# Tuning a nanobody against a Vibrio Hpt domain

The starting design is a 117-residue nanobody that sits against a helical face of an Hpt domain-containing protein from Vibrio.

Target sequence: MSNTEFPILDQNVVDQVVSDTGIEILPLLIDSYLDESKIRLGNIAQAVESKDGETLEFEVHTLGSTSLAIGVEALGRLSRQIEHLCLEGKHDEAFALYPQVSELAERSHSALQTLKQGL

Starting nanobody: QVQLQESGGGLVQPGGSLRLSCAASGSIDSRDFIGWYRQAPGKQREPVAISVSEREPWYAEPVKGRFTISRDNAQNKVYLQMNSLKPEDTAVYYCWLIPMPSLRQSWGQGTQVTVSS

Modelled complex:
């Protein structure tokens, strides 16, 4: 029934983070997420290039968990999809999704920069 | 999940100083958020000082210039040096940590700081 496309940012999760930690912390969390996700994305790119399914599984698990926790919904969900493929041994299918991860990550990072600038 | 234990609270006169300590049960990574929140009677818990990586620490406006956060990653500790204390600083002070990859926050049990004549 529902469209499988998720929003770039889930405002309900962002609001919950603000409620839990205070609005003052959100820019700091965004900056740290941007730094962390860039590291994860670099590791993902290398795992795909070297056909390393084990490393890919670990890195998309980490990226997925961190993304969903701060409300980066679409990227977090795509990461979960890739993790599921890795867990099922469908590594070629998982590798094939990397271009979508790369593109979605750019959009997600732009959305976070915009959110931070409006604070 | 990391466990946090605060120490160093107490009763002090206005203008005095205290140094709070927070010991973490596990390794503190340079990328972790570590800091201090406080909750005064009848008020919401608010952030006081936050340290992450090599960035300049963040301080709430009422404490700028009086409080200094520092961390000792080798000993898995973070400190809050509180100078020029005012009655308005009276609160329970909580150590707080968010590990970067998981973002699952942990809180200490709190230590009471009372500034009174």
């Amino acid at each position: 029934m529902s469209n499988t496309e998720f929003p770039i940012l889930d405002q309900n999760v962002v609001d919950q983070v603000v409620s839990d930690t205070g609005i003052e912390i959100l820019p700091l969390l965004i900056d740290s997420y941007l730094d962390e996700s860039k590291i994860r994305l670099g590791n993902i790119a290398q795992a795909v290039e070297s056909k390393d399914g084990e490393t890919l599984e670990f890195e998309v698990h980490t990226l997925g968990s961190t993304s969903l926790a701060i409300g980066v919904e679409a990227l977090g969900r795509l990461s979960r999809q890739i993790e599921h493929l890795c867990l099922e041994g469908k590594h070629d299918e998982a590798f094939a999704l990397y271009p979508q991860v790369s593109e979605l990550a750019e959009r997600s990072h732009s959305a976070l920069q915009t959110l931070k600038q409006g604070l | 999940q990391v466990q946090l234990q605060e120490s160093g609270g107490g009763l002090v006169q206005p203008g005095g100083s205290l140094r709070l300590s927070c010991a973490a049960s596990g390794s503190i990574d340079s990328r972790d958020f570590i800091g201090w929140y406080r909750q005064a009677p009848g008020k919401q818990r608010e952030p006081v000082a936050i340290s992450v990586s090599e960035r300049e620490p963040w301080y709430a406006e009422p404490v700028k210039g009086r409080f200094t956060i520092s961390r000792d990653n080798a000993q898995n500790k973070v400190y809050l040096q509180m100078n020029s204390l005012k009655p308005e600083d009276t609160a329970v002070y909580y150590c707080w940590l968010i590990p970067m990859p998981s973002l699952r926050q942990s809180w200490g049990q709190g230590t009471q700081v009372t500034v009174s004549s």

Numbering runs sequentially along each chain, without an antibody scheme. All structures and binding effects here are computed, and only experiments could confirm them.

The binder's F33 (CDR1), I50 and W58 (CDR2), and framework P47 cover a mostly hydrophobic stretch of the target: E24, I25, L28, L29 and S32. Framework Y37 hydrogen-bonds to the backbone of target T21. Binder R31 and R55 form salt bridges with target E36 and D35, respectively. In CDR3, M100 lies against target Y33 and E36, the P101 backbone hydrogen-bonds to target T66, and L103 rests on target A69 and I70.

Each round applies swaps to the working design, the best so far, and is compared with it.

## Round 1: F33Y and I98V

With F33Y and I98V, the design scores far below the start. Binder F33 had covered target L28, L29 and S32, while I98 only grazed target T21 and L29. A hydroxyl may be awkward among leucines, but the variant cannot be placed reliably, so the cause stays open.

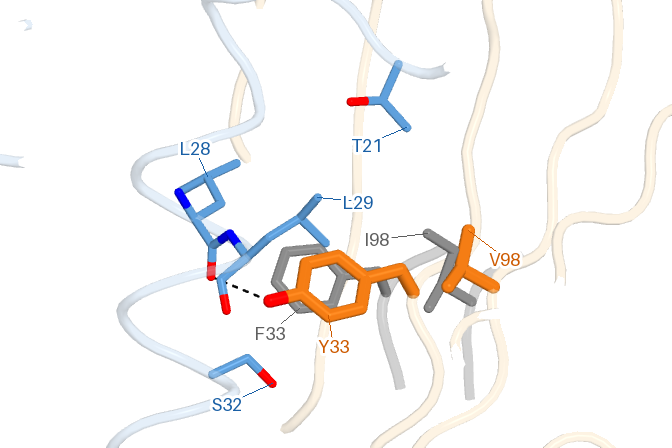
F33Y and I98V near target T21, L28, L29 and S32, with old side chains gray, new ones orange and target residues blue. Each close-up shows one of several predicted models, with close polar atoms joined by dashes; some don't hold up in repeat predictions, and the text doesn't count them.

## Round 2: W58F and L103V

The predicted effect of W58F with L103V is negative. Phenylalanine keeps target L28 but loses E24, and valine keeps target A69 but loses I70. Both replacements are hydrophobic yet smaller, so lost reach is a plausible explanation.

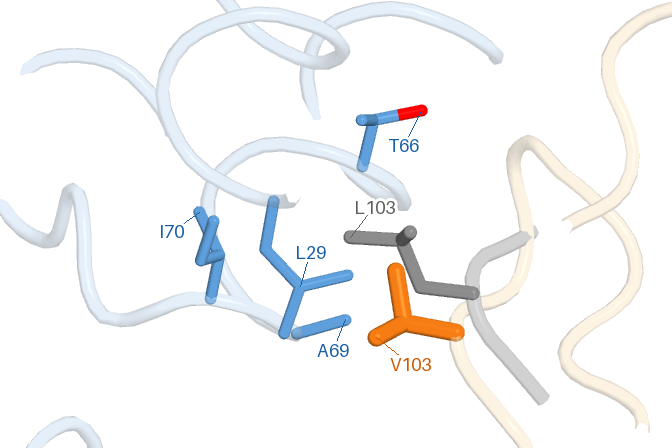
L103V beside target L29, T66, A69 and I70.

## Round 3: I50Y and R55Y

I50Y and R55Y give a design that is far inferior by the score. No dependable pose emerges. Tyrosine could crowd the space I50 occupied against target I25 and L28, and it cannot reproduce R55's salt bridge to target D35.

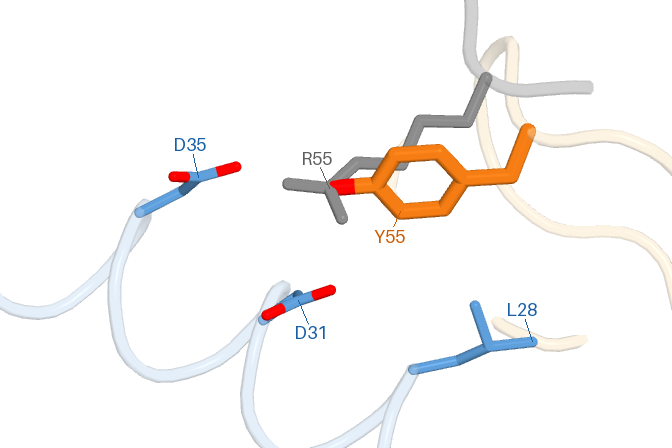
R55Y beside target L28, D31 and D35.

## Round 4: W58L, W96Y and P101V

Combining W58L, W96Y and P101V is expected to make a much weaker binder. The swaps shrink the side chain covering target E24 and L28, alter a ring skimming target T21 and I25, and remove a proline's constraint on CDR3. Without a trustworthy pose, their contributions cannot be separated.

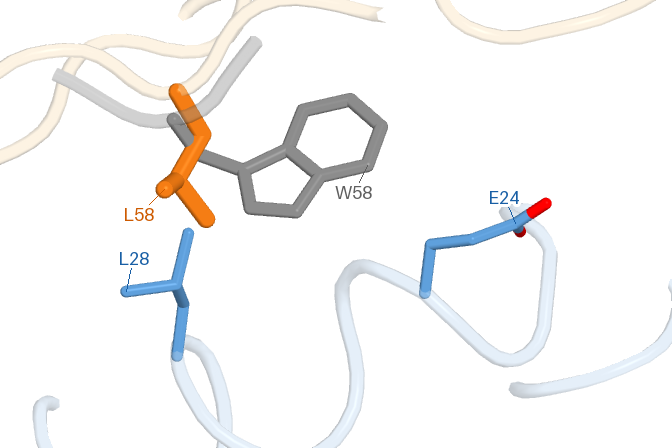
W58L beside target E24 and L28.

## Round 5: R31Y and L103R

R31Y with L103R has a strongly negative predicted effect. Binder position 31 loses its salt bridge to target E36 and makes no lasting contact. R103 brings a charge to a nonpolar spot, touching target A69 but no longer I70. Binder V52 and W58 gain contacts, evidently without compensating.

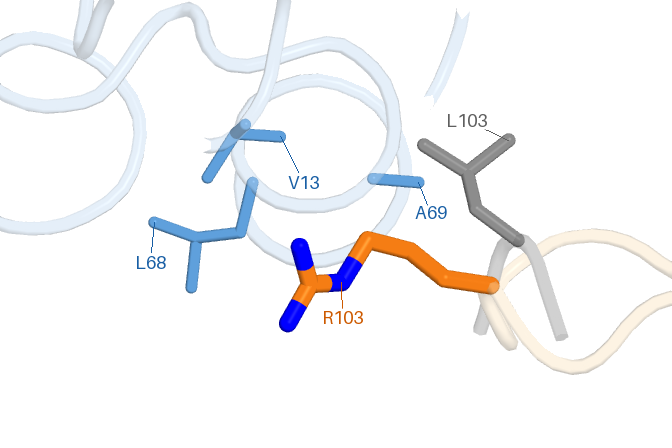
L103R near target V13, L68 and A69, with the old binder overlaid on the new pose.

## Round 6: R55H, P101F and L103K

The variant carrying R55H, P101F and L103K scores below the working design. H55 trades the salt bridge to target D35 for a hydrogen bond. F101 lies against target S65 and T66 without the former backbone hydrogen bond, and K103 misses target I70. Any of these could contribute.

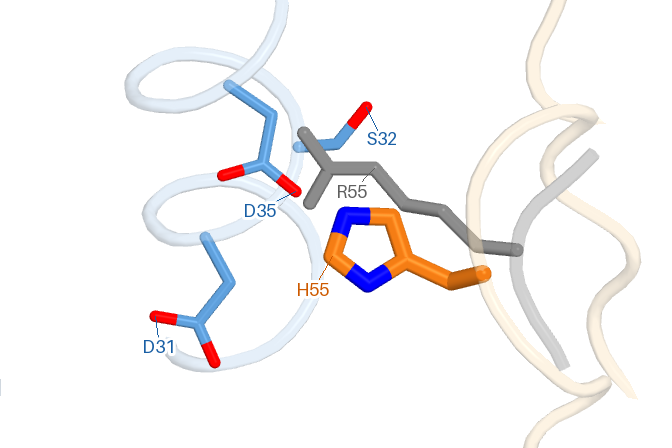
R55H near target D31, S32 and D35, with the old binder overlaid on the new pose.

## Round 7: L103I and Q105K

L103I and Q105K together are expected to weaken binding greatly. Isoleucine retains target A69 and I70, and lysine rests against target D20, which glutamine only brushed. The pose shifts, but these contacts alone do not explain the drop.

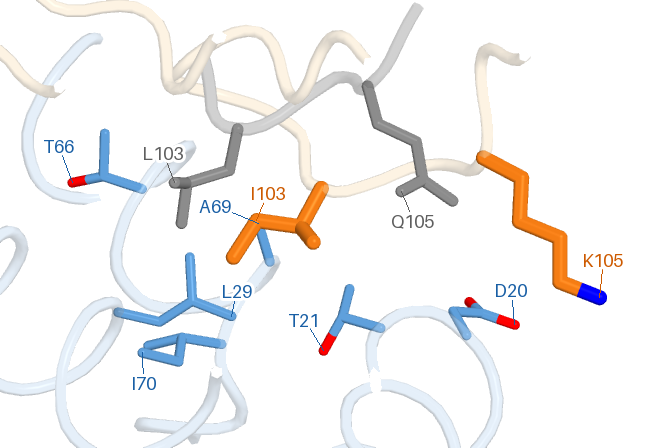
L103I and Q105K among target D20, T21, L29, T66, A69 and I70.

## Round 8: M100E and L103G

With M100E and L103G, the design is inferior by the score. Neither position keeps a stable contact. Glutamate may be repelled by target E36, which methionine touched along with target Y33, and glycine has no side chain to cover target A69 and I70.

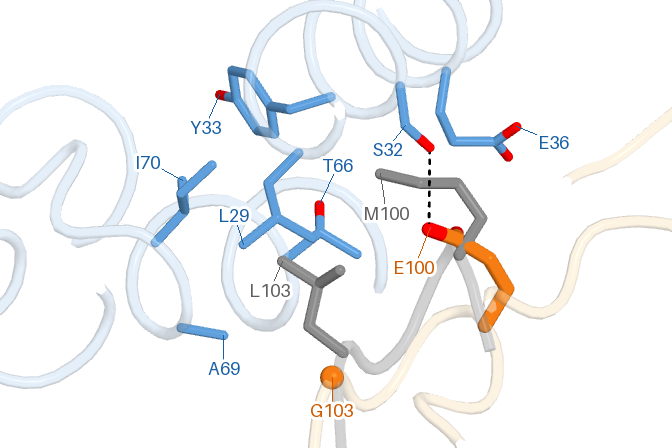
M100E and L103G near target L29, S32, Y33, E36, T66, A69 and I70.

## Round 9: I50L and I98L

I50L plus I98L scores about level with the working design, which stays in place. Binder L50 still covers target I25 and L28, while L98 only grazes target L29. Target I25 gains binder F33 and W96 as partners and loses P47, suggesting a roughly even exchange of hydrophobic contact.

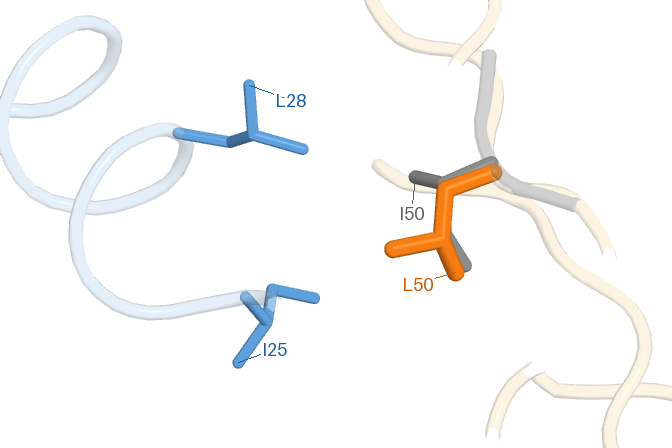
I50L beside target I25 and L28.

## Round 10: W58M and L103V

Pairing W58M with L103V yields a far weaker predicted binder. As in round 2, target E24 and I70 lose these partners, and now binder I50 also leaves target L28. Since both rounds share L103V, the steeper fall suggests that flexible methionine replaces tryptophan less well than an aromatic ring does.

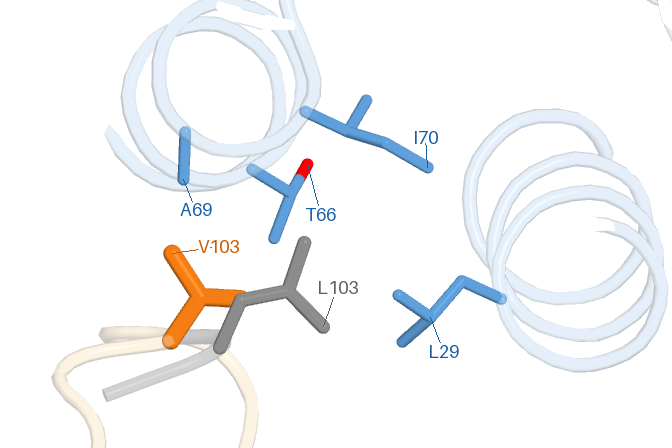
L103V with target L29, T66, A69 and I70.

## Round 11: F33Y and I50V

For F33Y with I50V, the predicted effect is negative. The new tyrosine holds target L29 and S32 but loses L28. Valine retains target I25 and L28, and binder V52 and W58 add contacts there. The tyrosine may be the costlier swap, although it is not tested alone.

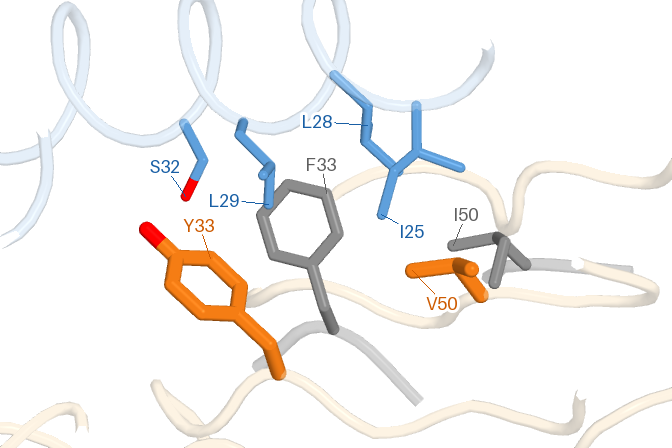
F33Y and I50V against target I25, L28, L29 and S32.

## Round 12: I98L and P101A

I98L with P101A scores far above the start and becomes the working design. L98 just brushes target T21, while A101 lightly touches target S65, T66 and A69 and lacks the backbone hydrogen bond. These contacts do not explain the gain. Since I98L appeared in the neutral round 9, removing proline may matter more, perhaps by letting CDR3 settle differently, but neither swap is isolated.

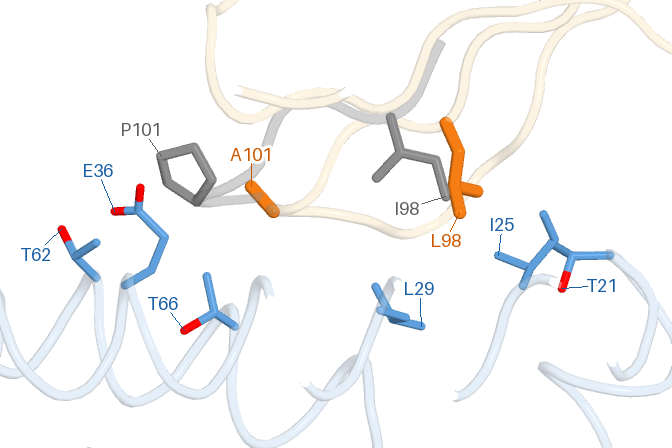
P101A and I98L near target T21, I25, L29, E36, T62 and T66.

## Round 13: F33I, A101G and L103I

Adding F33I, A101G and L103I is expected to give a weaker binder. I33 only skims target L29 and S32, leaving L28. I103 loses target I70, and binder I50 loses target I25. G101 keeps alanine's faint contacts but may loosen the loop. Thinner hydrophobic coverage is a likely cost.

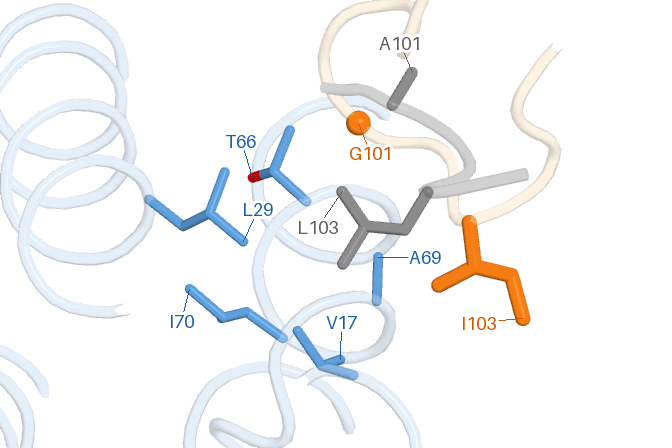
L103I and A101G near target V17, L29, T66, A69 and I70.

## Round 14: M100F and A101R

The M100F and A101R variant is superior by the score, and both swaps carry forward. Methionine had been lying on target S32 and Y33, whereas phenylalanine meets target E36 and T66. Arginine reaches target T62, packing against it and forming a hydrogen bond. The larger pair may fill this edge of the interface better.

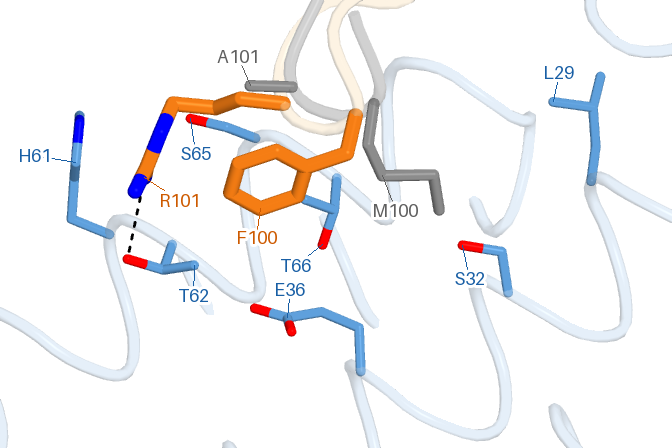
M100F and A101R near target L29, S32, E36, H61, T62, S65 and T66.

## Round 15: R55H and F100Q

R55H and F100Q leave predicted binding about unchanged and are not kept. H55 gives up the salt bridge to target D35, and Q100 touches target E36 but not T66. Binder R101 exchanges its hydrogen bond to target T62 for a salt bridge with E36, while also nearing the like-charged target R40. Gains and losses may cancel.

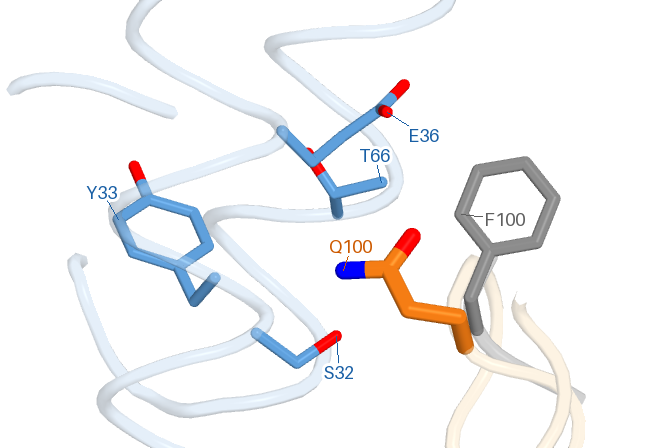
F100Q beside target S32, Y33, E36 and T66.

## Round 16: S30E, P57H and R101L

S30E, P57H and R101L have a positive predicted effect and enter the working design. Binder positions 30 and 57 make no persistent target contact before or after. L101 stays against target T62 without the hydrogen bond. Binder F33 gains target I25 and L103 gains target L29, while I50 leaves target L28 and R55 leaves target D31 and D35. The new hydrophobic packing may outweigh those losses, though no single swap can be credited.

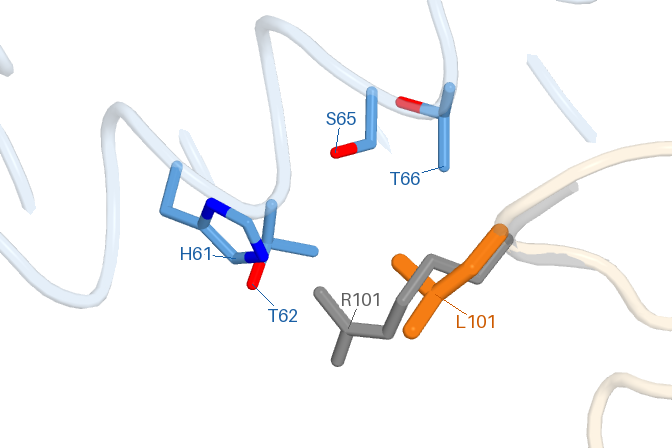
R101L beside target H61, T62, S65 and T66.

## Round 17: F33I and L101Q

With F33I and L101Q, the design is far inferior by the score. Binder F33 had spanned target I25, L28, L29 and S32, but isoleucine merely brushes the last two. Q101 keeps target T62 and adds T66, while binder L98 leaves target T21. As in round 13, losing the ring is the more visible cost.

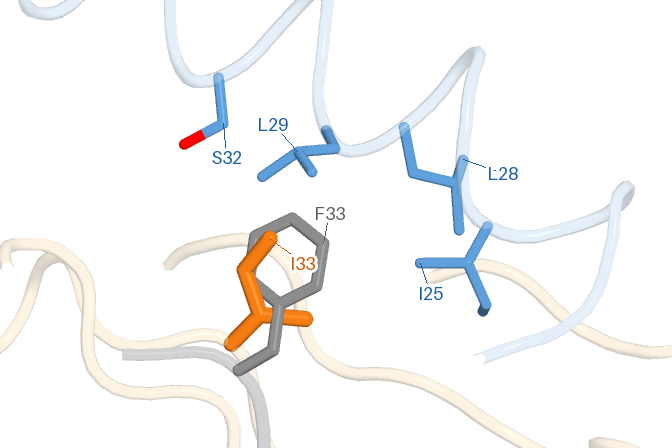
F33I against target I25, L28, L29 and S32.

## Round 18: I50L, W96F and L103Y

I50L, W96F and L103Y are expected to make a much weaker binder. L50 and F96 keep target I25 and T21, respectively. Y103 covers target A69 and I70 but loses L29. Binder F33 also leaves target I25, and Q105 loses a hydrogen bond to the backbone of target D20. The bulky tyrosine may disturb how CDR3 sits.

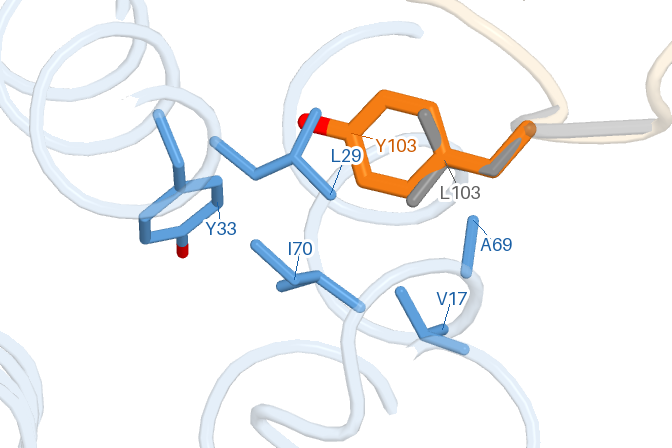
L103Y near target V17, L29, Y33, A69 and I70.

## What the predictions favor

The best design comes from round 16 and carries S30E, P57H, I98L, M100F and P101L. It scores far above the start, and its interface is predicted with confidence.

Final nanobody: QVQLQESGGGLVQPGGSLRLSCAASGSIDERDFIGWYRQAPGKQREPVAISVSEREHWYAEPVKGRFTISRDNAQNKVYLQMNSLKPEDTAVYYCWLLPFLSLRQSWGQGTQVTVSS

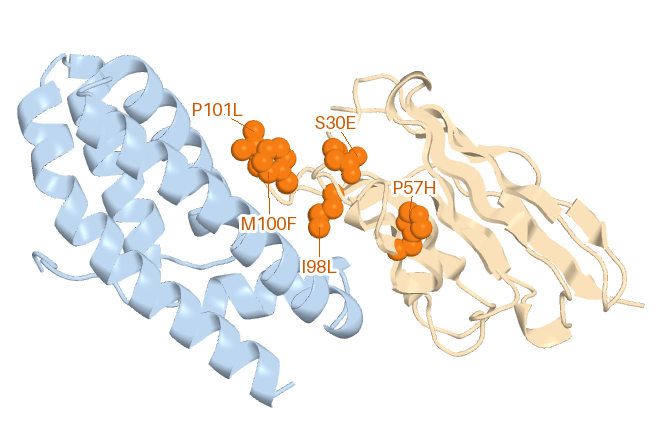
The final complex, with the target pale blue, the binder pale orange and side chains that differ from the start as orange spheres.

The predictions favor close hydrophobic coverage of this target: binder F33 across target I25, L28, L29 and S32, W58 over target E24 and L28, and L103 against target L29, A69 and I70. Every variant replacing one of these scores lower, though always alongside other swaps. Binder position 50 appears to suit a medium aliphatic side chain against target I25.

Around that core, binder Y37, W96 and L98 meet target T21, and Q105 hydrogen-bonds to the backbone of target D20. Binder R31 keeps its salt bridge to target E36 despite lying near target R40, whereas R55's bridge appears dispensable. Binder positions 100 and 101 are more adaptable, with phenylalanine on target T66 and leucine on target T62 in the best combination.

The predictions argue against giving up phenylalanine at binder position 33, shrinking W58, placing an acid at position 100 near target E36, or changing the shape or charge of L103.